User: Which surface of the target does the binder cover? The target is a Halobacterial output domain-containing protein from Halorussus: MNEDNTVQILATDPEDGTYRVTYSYPSDPPSIAVPLAIVEMTDSDVMDLRPLYEATEVDPDALDDLFRPTASGAVRECNVTFRYHGYEVTVKSYGRIVIRETVFQ

The starting minibinder is: PKLSREEKIEIVEEVIKIIEKNFPEIAEKAKRMFEKYIEKGDLKSLRKALIYLLLAIWYYEPKYKKRLYDPELLEKAEKLLKEIEEEENQ

Predicted complex (target, then binder):
Amino acid sequence: MNEDNTVQILATDPEDGTYRVTYSYPSDPPSIAVPLAIVEMTDSDVMDLRPLYEATEVDPDALDDLFRPTASGAVRECNVTFRYHGYEVTVKSYGRIVIRETVFQ
Amino acid sequence: PKLSREEKIEIVEEVIKIIEKNFPEIAEKAKRMFEKYIEKGDLKSLRKALIYLLLAIWYYEPKYKKRLYDPELLEKAEKLLKEIEEEENQ
């Protein structure tokens, strides 16, 4: 059996447009996992996404460092929320991502 | 017109070599997905490998403050991705 899935959508809530996503943590950095999740959710062409550093105020290096386990194996318990490609994205500890559709006015 | 199996393999192998220098863990994961294409012709796995490699090139160049790719290679990779997506939609 092959476990090469990078991103897995665990649940959706159609009433509020929420996607609960996991990725290959900690081997994959969240800065790759976020755009990959958007591609998987929307079946978008990856070449149509703008990089995080261009499209958001999030520094992808800082995001990756924040969730990287420490030398002792400890993981910071935190959430980072930002808007990306028309979605509200929350990166959580332990390889969890919540992606929520937003309504623009 | 369409890329042959050998041409697809050459493109992906070339991208992996570029990524491997700076992102060995990413390259290793892409290699595992690529092997499923080599062994079984699994286009879904080839698509995932290519997306993973392209994300590494496109999103991590600023991290290293230098260009990591040949523009011609990126164009070939994009063409391959579009062909795979068309084949998957049959």

Reply: The site spans short helices and neighbouring loops, including the stretch near the target's N-terminus. All structures and binding changes here are a computer model's predictions, not observations. Each round alters the parent sequence, the best design so far.

User: What does Y59G+Y60F do in the binder's third helix?

Reply: It is predicted to be tolerated, and the parent sequence stays. Neither version has a reliable placement on the target, so contacts offer no explanation.

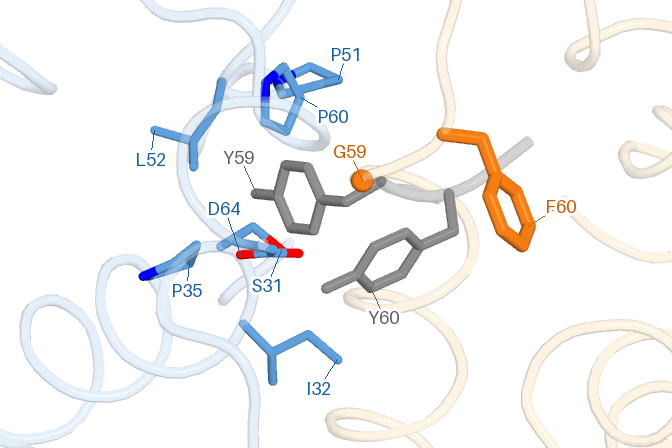
Y59G+Y60F near target I32, P51 and L52, with old side chains gray, new ones orange and target residues blue. Dashes in these pictures mark polar contacts in a single prediction; some don't hold up in repeat predictions, and the text doesn't count them.

User: And R32G+R47N, in helices two and three?

Reply: The pair is predicted to weaken binding and is dropped. It removes positive charges facing an acidic target, but the binding arrangement remains too uncertain to assign a cause.

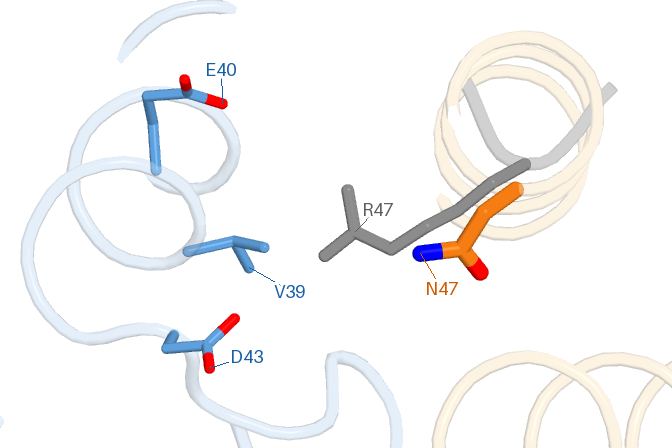
R47N with target V39, E40 and D43.

User: What about L55F+W58Y in helix three?

Reply: This is predicted to be damaging, so it is discarded. Both positions end up aromatic, though without a dependable model of the complex neither can be blamed.

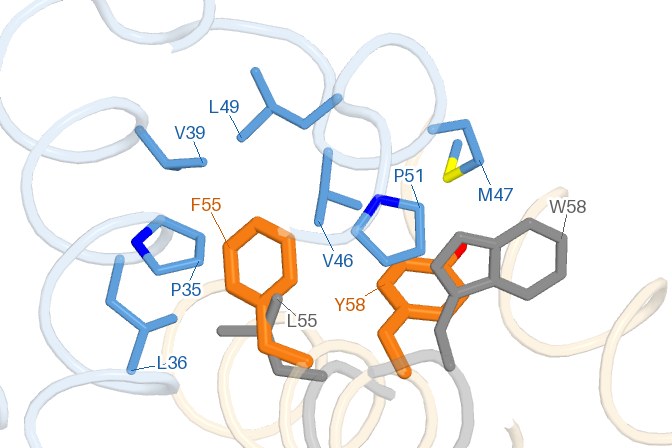
L55F+W58Y with target P35, L36, V46 and M47.

User: How does W58F+E85K fare?

Reply: It is predicted to strengthen binding and becomes the parent sequence. A credible arrangement emerges: binder F58 rests against target M47, while K85 in helix four grazes target D43. The smaller ring may fit better, or the charge reversal may suit the acidic surface; their effects are not separated.

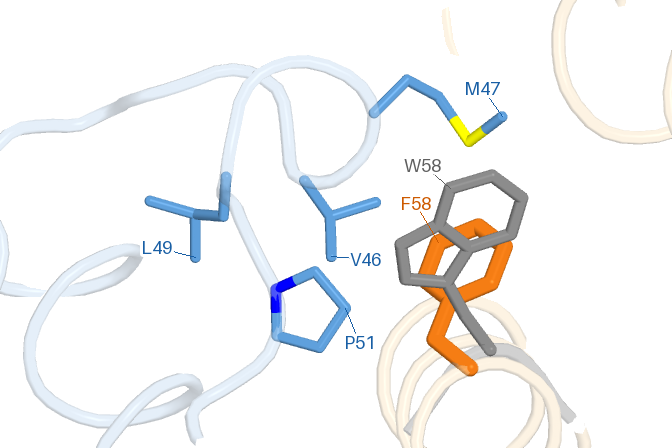
W58F with target V46, M47, L49 and P51.

User: What happens with R32H+R47Y?

Reply: Binding is predicted to weaken, and the pair is rejected. Binder R32 has no lasting contact, but R47 forms a salt bridge with target D43. Tyrosine cannot supply that charge, which may be why the variant's placement becomes uncertain.

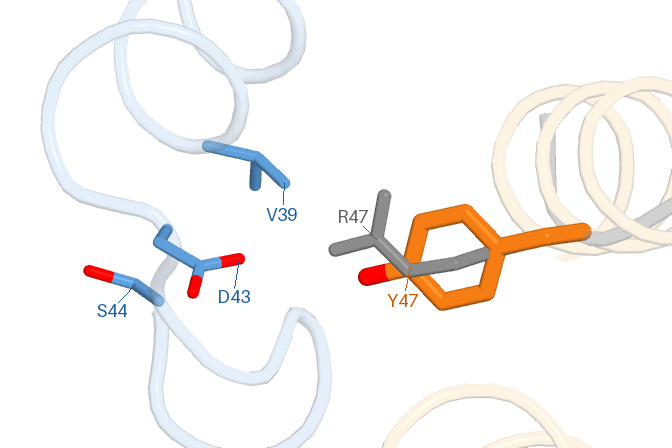
R47Y, laid onto the earlier design's pose, with target V39, D43 and S44.

User: And K48F, in helix three?

Reply: It is predicted to be tolerated, but is not kept. The lysine only brushes target E40, whereas phenylalanine lies against it. Binder R47 switches from target D43 to E40, I51 trades target V46 for L36, and K29 loses its hydrogen bond to target S24. These exchanges may cancel out.

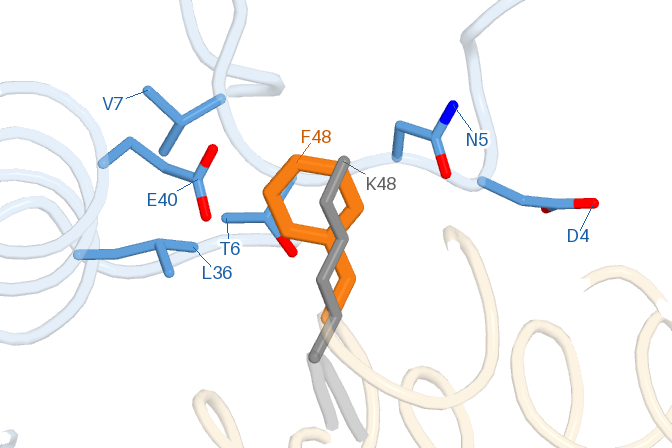
K48F with target V7, L36 and E40.

User: What does R32Q do alone?

Reply: Predicted binding is essentially unchanged, and the parent sequence stands. Neither side chain steadily engages the target, although binder K29 loses its hydrogen bond to target S24. This hints that the earlier paired losses owe more to position 47, though those substitutions at 32 differ.

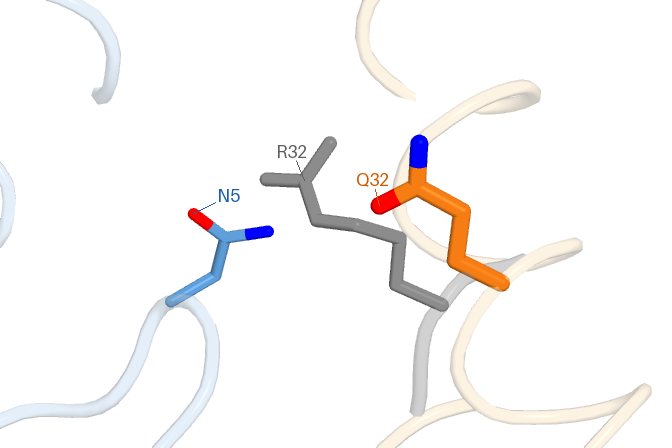
R32Q near target N5.

User: What about L55I?

Reply: This change is predicted to be advantageous and is carried forward. Leucine sits against target P35, L36 and V46; isoleucine keeps these and reaches I32. Its different branching probably suits this hydrophobic patch, even though binder K29 loses contacts with target S24 and D28.

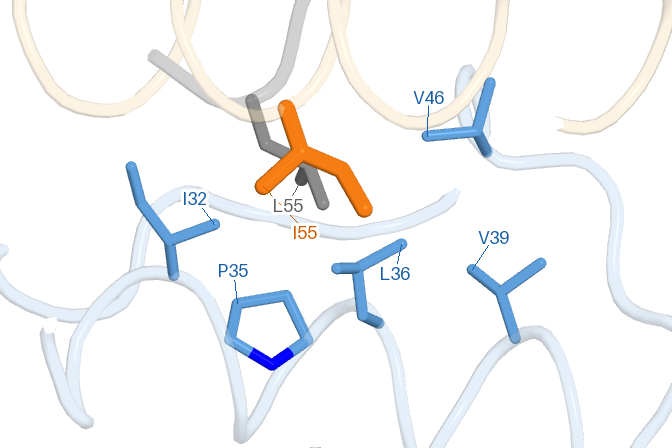
L55I with target I32, P35, L36 and V46.

User: And E39D+F58E?

Reply: Together they are predicted to be damaging and are set aside. Binder position 39, in helix two, holds no steady contact either way. At 58, the ring's packing on target M47 gives way to glancing contacts with target V46, M47, L49, P51 and Y53. A charge may be unwelcome among these largely nonpolar residues.

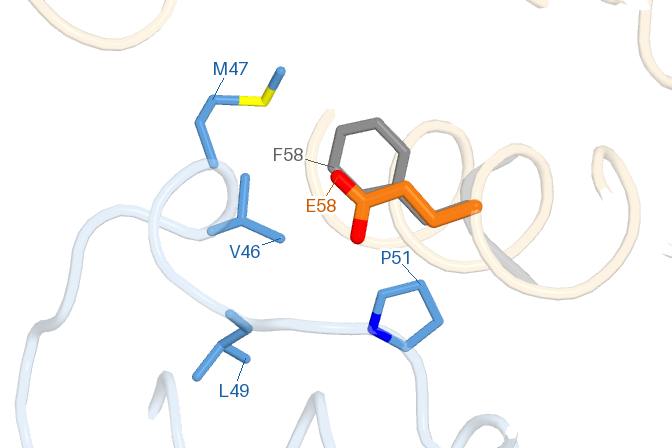
F58E with target V46, M47, L49 and P51.

User: What follows from E78K, in helix four?

Reply: It is predicted to be neutral and is not adopted. Lysine removes a like-charge encounter with target D45, and both side chains lean on target M47. That repulsion apparently costs little.

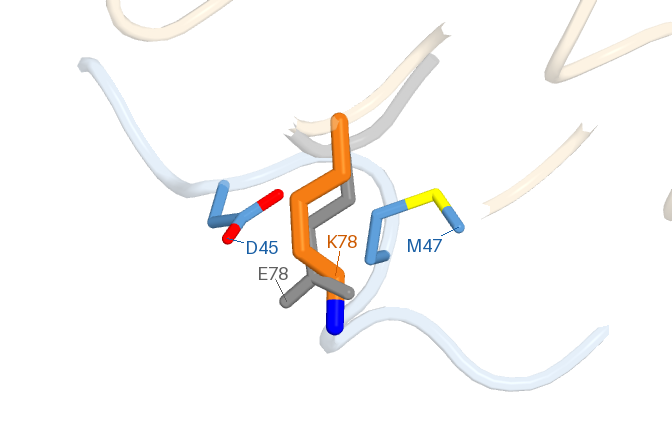
E78K with target D45 and M47.

User: How about I55Q+F58R?

Reply: Binding is predicted to weaken sharply, so the parent sequence remains. Binder I55 and F58 cover target I32, P35, L36, V46 and M47; with polar replacements, no convincing placement survives. Lost hydrophobic burial is a likely cause, though the changes are not separated.

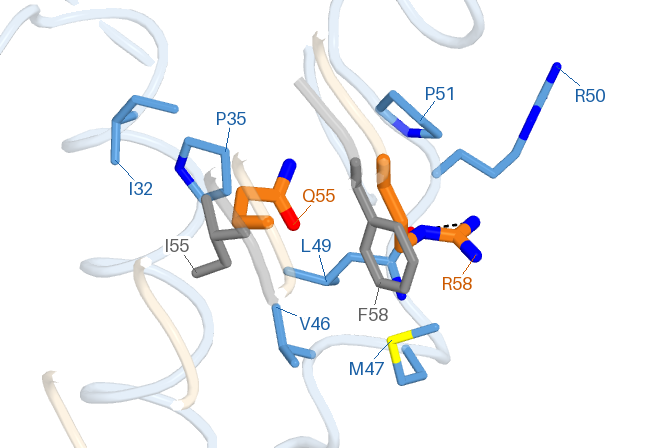
I55Q+F58R with target I32, P35, V46 and M47.

User: And F58N by itself?

Reply: The change is predicted to be tolerated, though it is not retained. Asparagine gives up the packing on target M47 and merely skims target V46, L49 and P51, while binder R47 loses its bridge to target D43. The ring therefore seems dispensable, and the earlier losses may reflect charge at 58 or the accompanying changes.

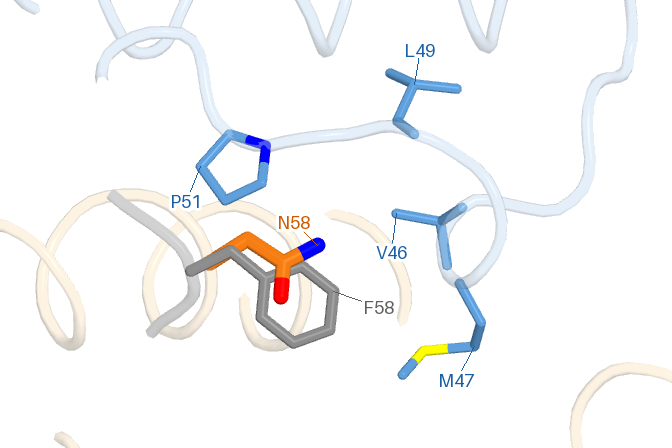
F58N with target V46, M47, L49 and P51.

User: What does I51G do in helix three?

Reply: It is predicted to weaken binding and is dropped. Isoleucine nestles against target V39 and V46, while glycine scarcely reaches V46. It probably leaves a gap and may loosen the helix; moving binder E78 away from target D45 does not compensate.

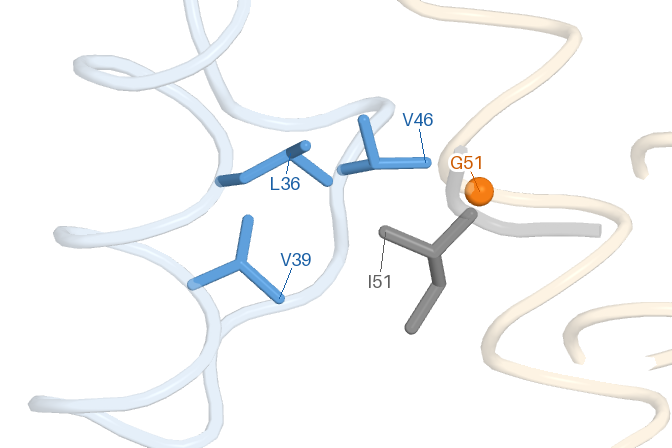
I51G with target L36, V39 and V46.

User: And I51L+Y59E?

Reply: The pair is predicted to be advantageous, giving a new parent sequence. Leucine keeps target V39 and V46 and adds L36. Binder Y59 touches target S31, I32 and P60 and hydrogen-bonds to D61 and D64; glutamate instead lies against target P51 and L52, hydrogen-bonding to the L52 backbone. Binder I26 gains target I32, K29 gains target T6, and R47 switches from target D43 to E40. Either change could drive the improvement.

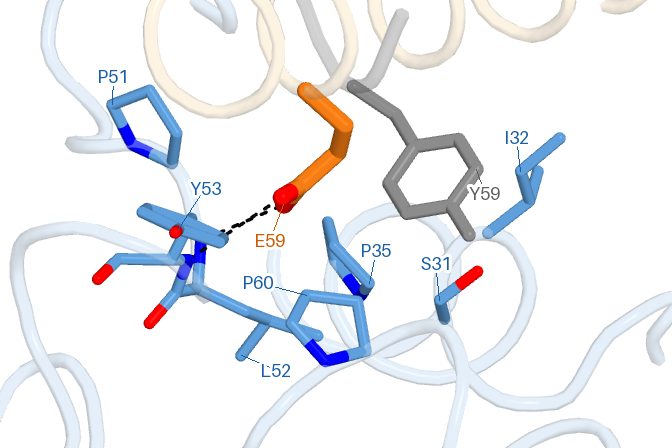
Y59E with target S31, I32, P51 and L52.

User: What about M33L, in helix two?

Reply: Binding is predicted to strengthen, and the change is kept. Both side chains touch target T6, but binder K29 and Y52 now hydrogen-bond to the backbones of target N5 and V7, respectively. Binder R47 regains target D43, while K85 loses a hydrogen bond to that residue's backbone. The less flexible leucine may help seat the target's N-terminal stretch.

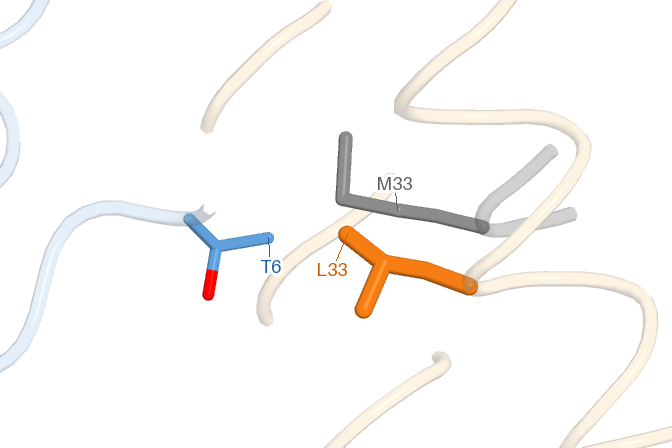
M33L with target T6.

User: How does E78K behave in this parent sequence?

Reply: Again it is predicted to be tolerated, and it is left out. Contact with target M47 persists and the repulsion from D45 disappears. Binder E25 gains target S27, and binder E59 and K63 gain target Y53, yet these additions bring no clear predicted benefit.

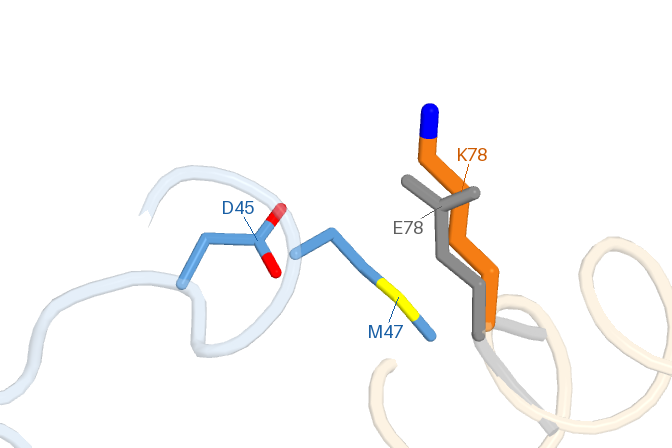
E78K with target D45 and M47.

User: And Y52R+F58Y, both in helix three?

Reply: They are predicted to be severely damaging and are rejected. Binder Y52 lies across target T6, D28, I32 and L36, hydrogen-bonding to D28 and the V7 backbone, while F58 meets target M47. The variant has no trustworthy placement. Since 58 accepts asparagine, losing Y52 is the likelier cause, although the earlier variant with tyrosine at 58 also fares poorly.

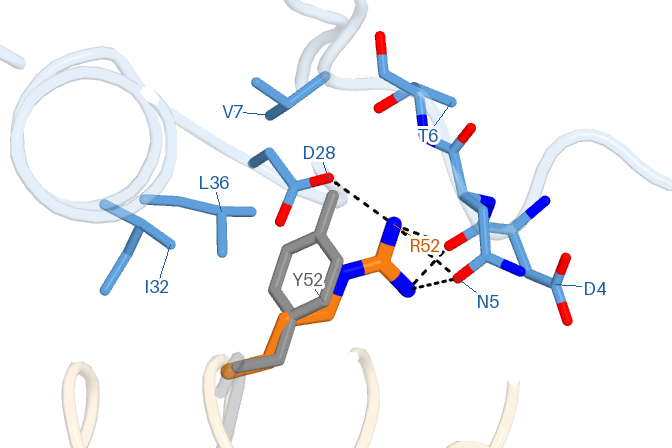
Y52R with target T6, V7, D28, I32 and L36.

User: What does I26G+L51W do?

Reply: It is predicted to weaken binding greatly and is discarded. Glycine in helix two abandons target I32, and tryptophan keeps target V39 and V46 but trades L36 for E40. Binder L33 leaves target T6, and K29 exchanges hydrogen bonds to target N5 and S27 for one to S24, while F23 gains target P29. A cavity, an oversized ring or both may shift the binder.

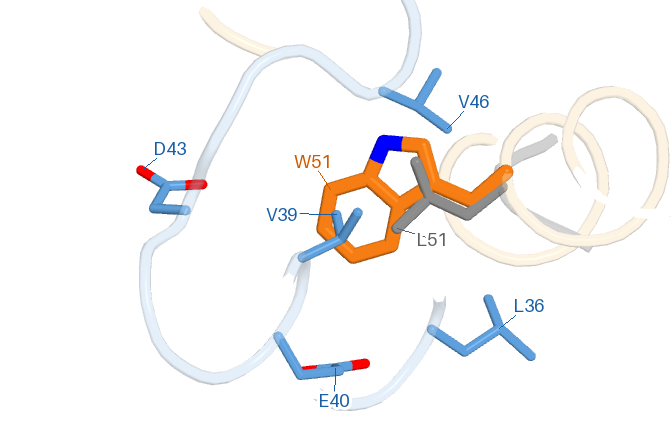
L51W with target L36, V39, E40 and V46.

User: Which design comes out best overall?

Reply: The one carrying M33L+I51L+L55I+W58F+Y59E+E85K, which has a confidently modelled interface and is predicted to bind far better than the start: PKLSREEKIEIVEEVIKIIEKNFPEIAEKAKRLFEKYIEKGDLKSLRKALLYLLIAIFEYEPKYKKRLYDPELLEKAEKLLKEIKEEENQ

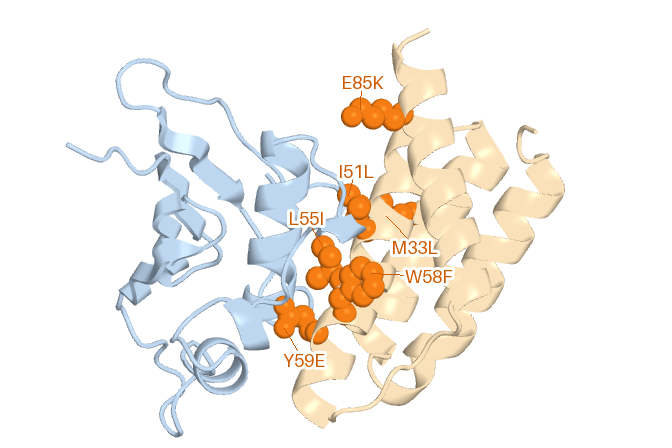
The final complex, with the target pale blue, the binder pale orange and side chains that differ from the start as orange spheres.

User: What does this target want from a binder?

Reply: The predictions favor medium-sized aliphatic side chains, binder L51 and I55, over target I32, P35, L36, V39 and V46. Beside them, binder Y52 combines a ring with hydrogen bonding, I26 covers target I32, and L33 and K29 meet the N-terminal stretch. Binder E59 hydrogen-bonds to the backbone of target L52 and Y53, though its own contribution is not isolated.

Positive residues line the acidic rim in the model: binder R47 pairs with target E40 and D43, K85 with D43, K29 with D28, K36 with D4 and K63 with D61. Binder positions 32, 48 and 78 accept some variation, and 58 takes phenylalanine or asparagine.

The predictions argue against glycine at 51. Less certainly, because these changes come in pairs, they disfavor tryptophan at 51, glycine at 26, glutamine or phenylalanine at 55, charge or tyrosine at 58, and giving up R47 or Y52.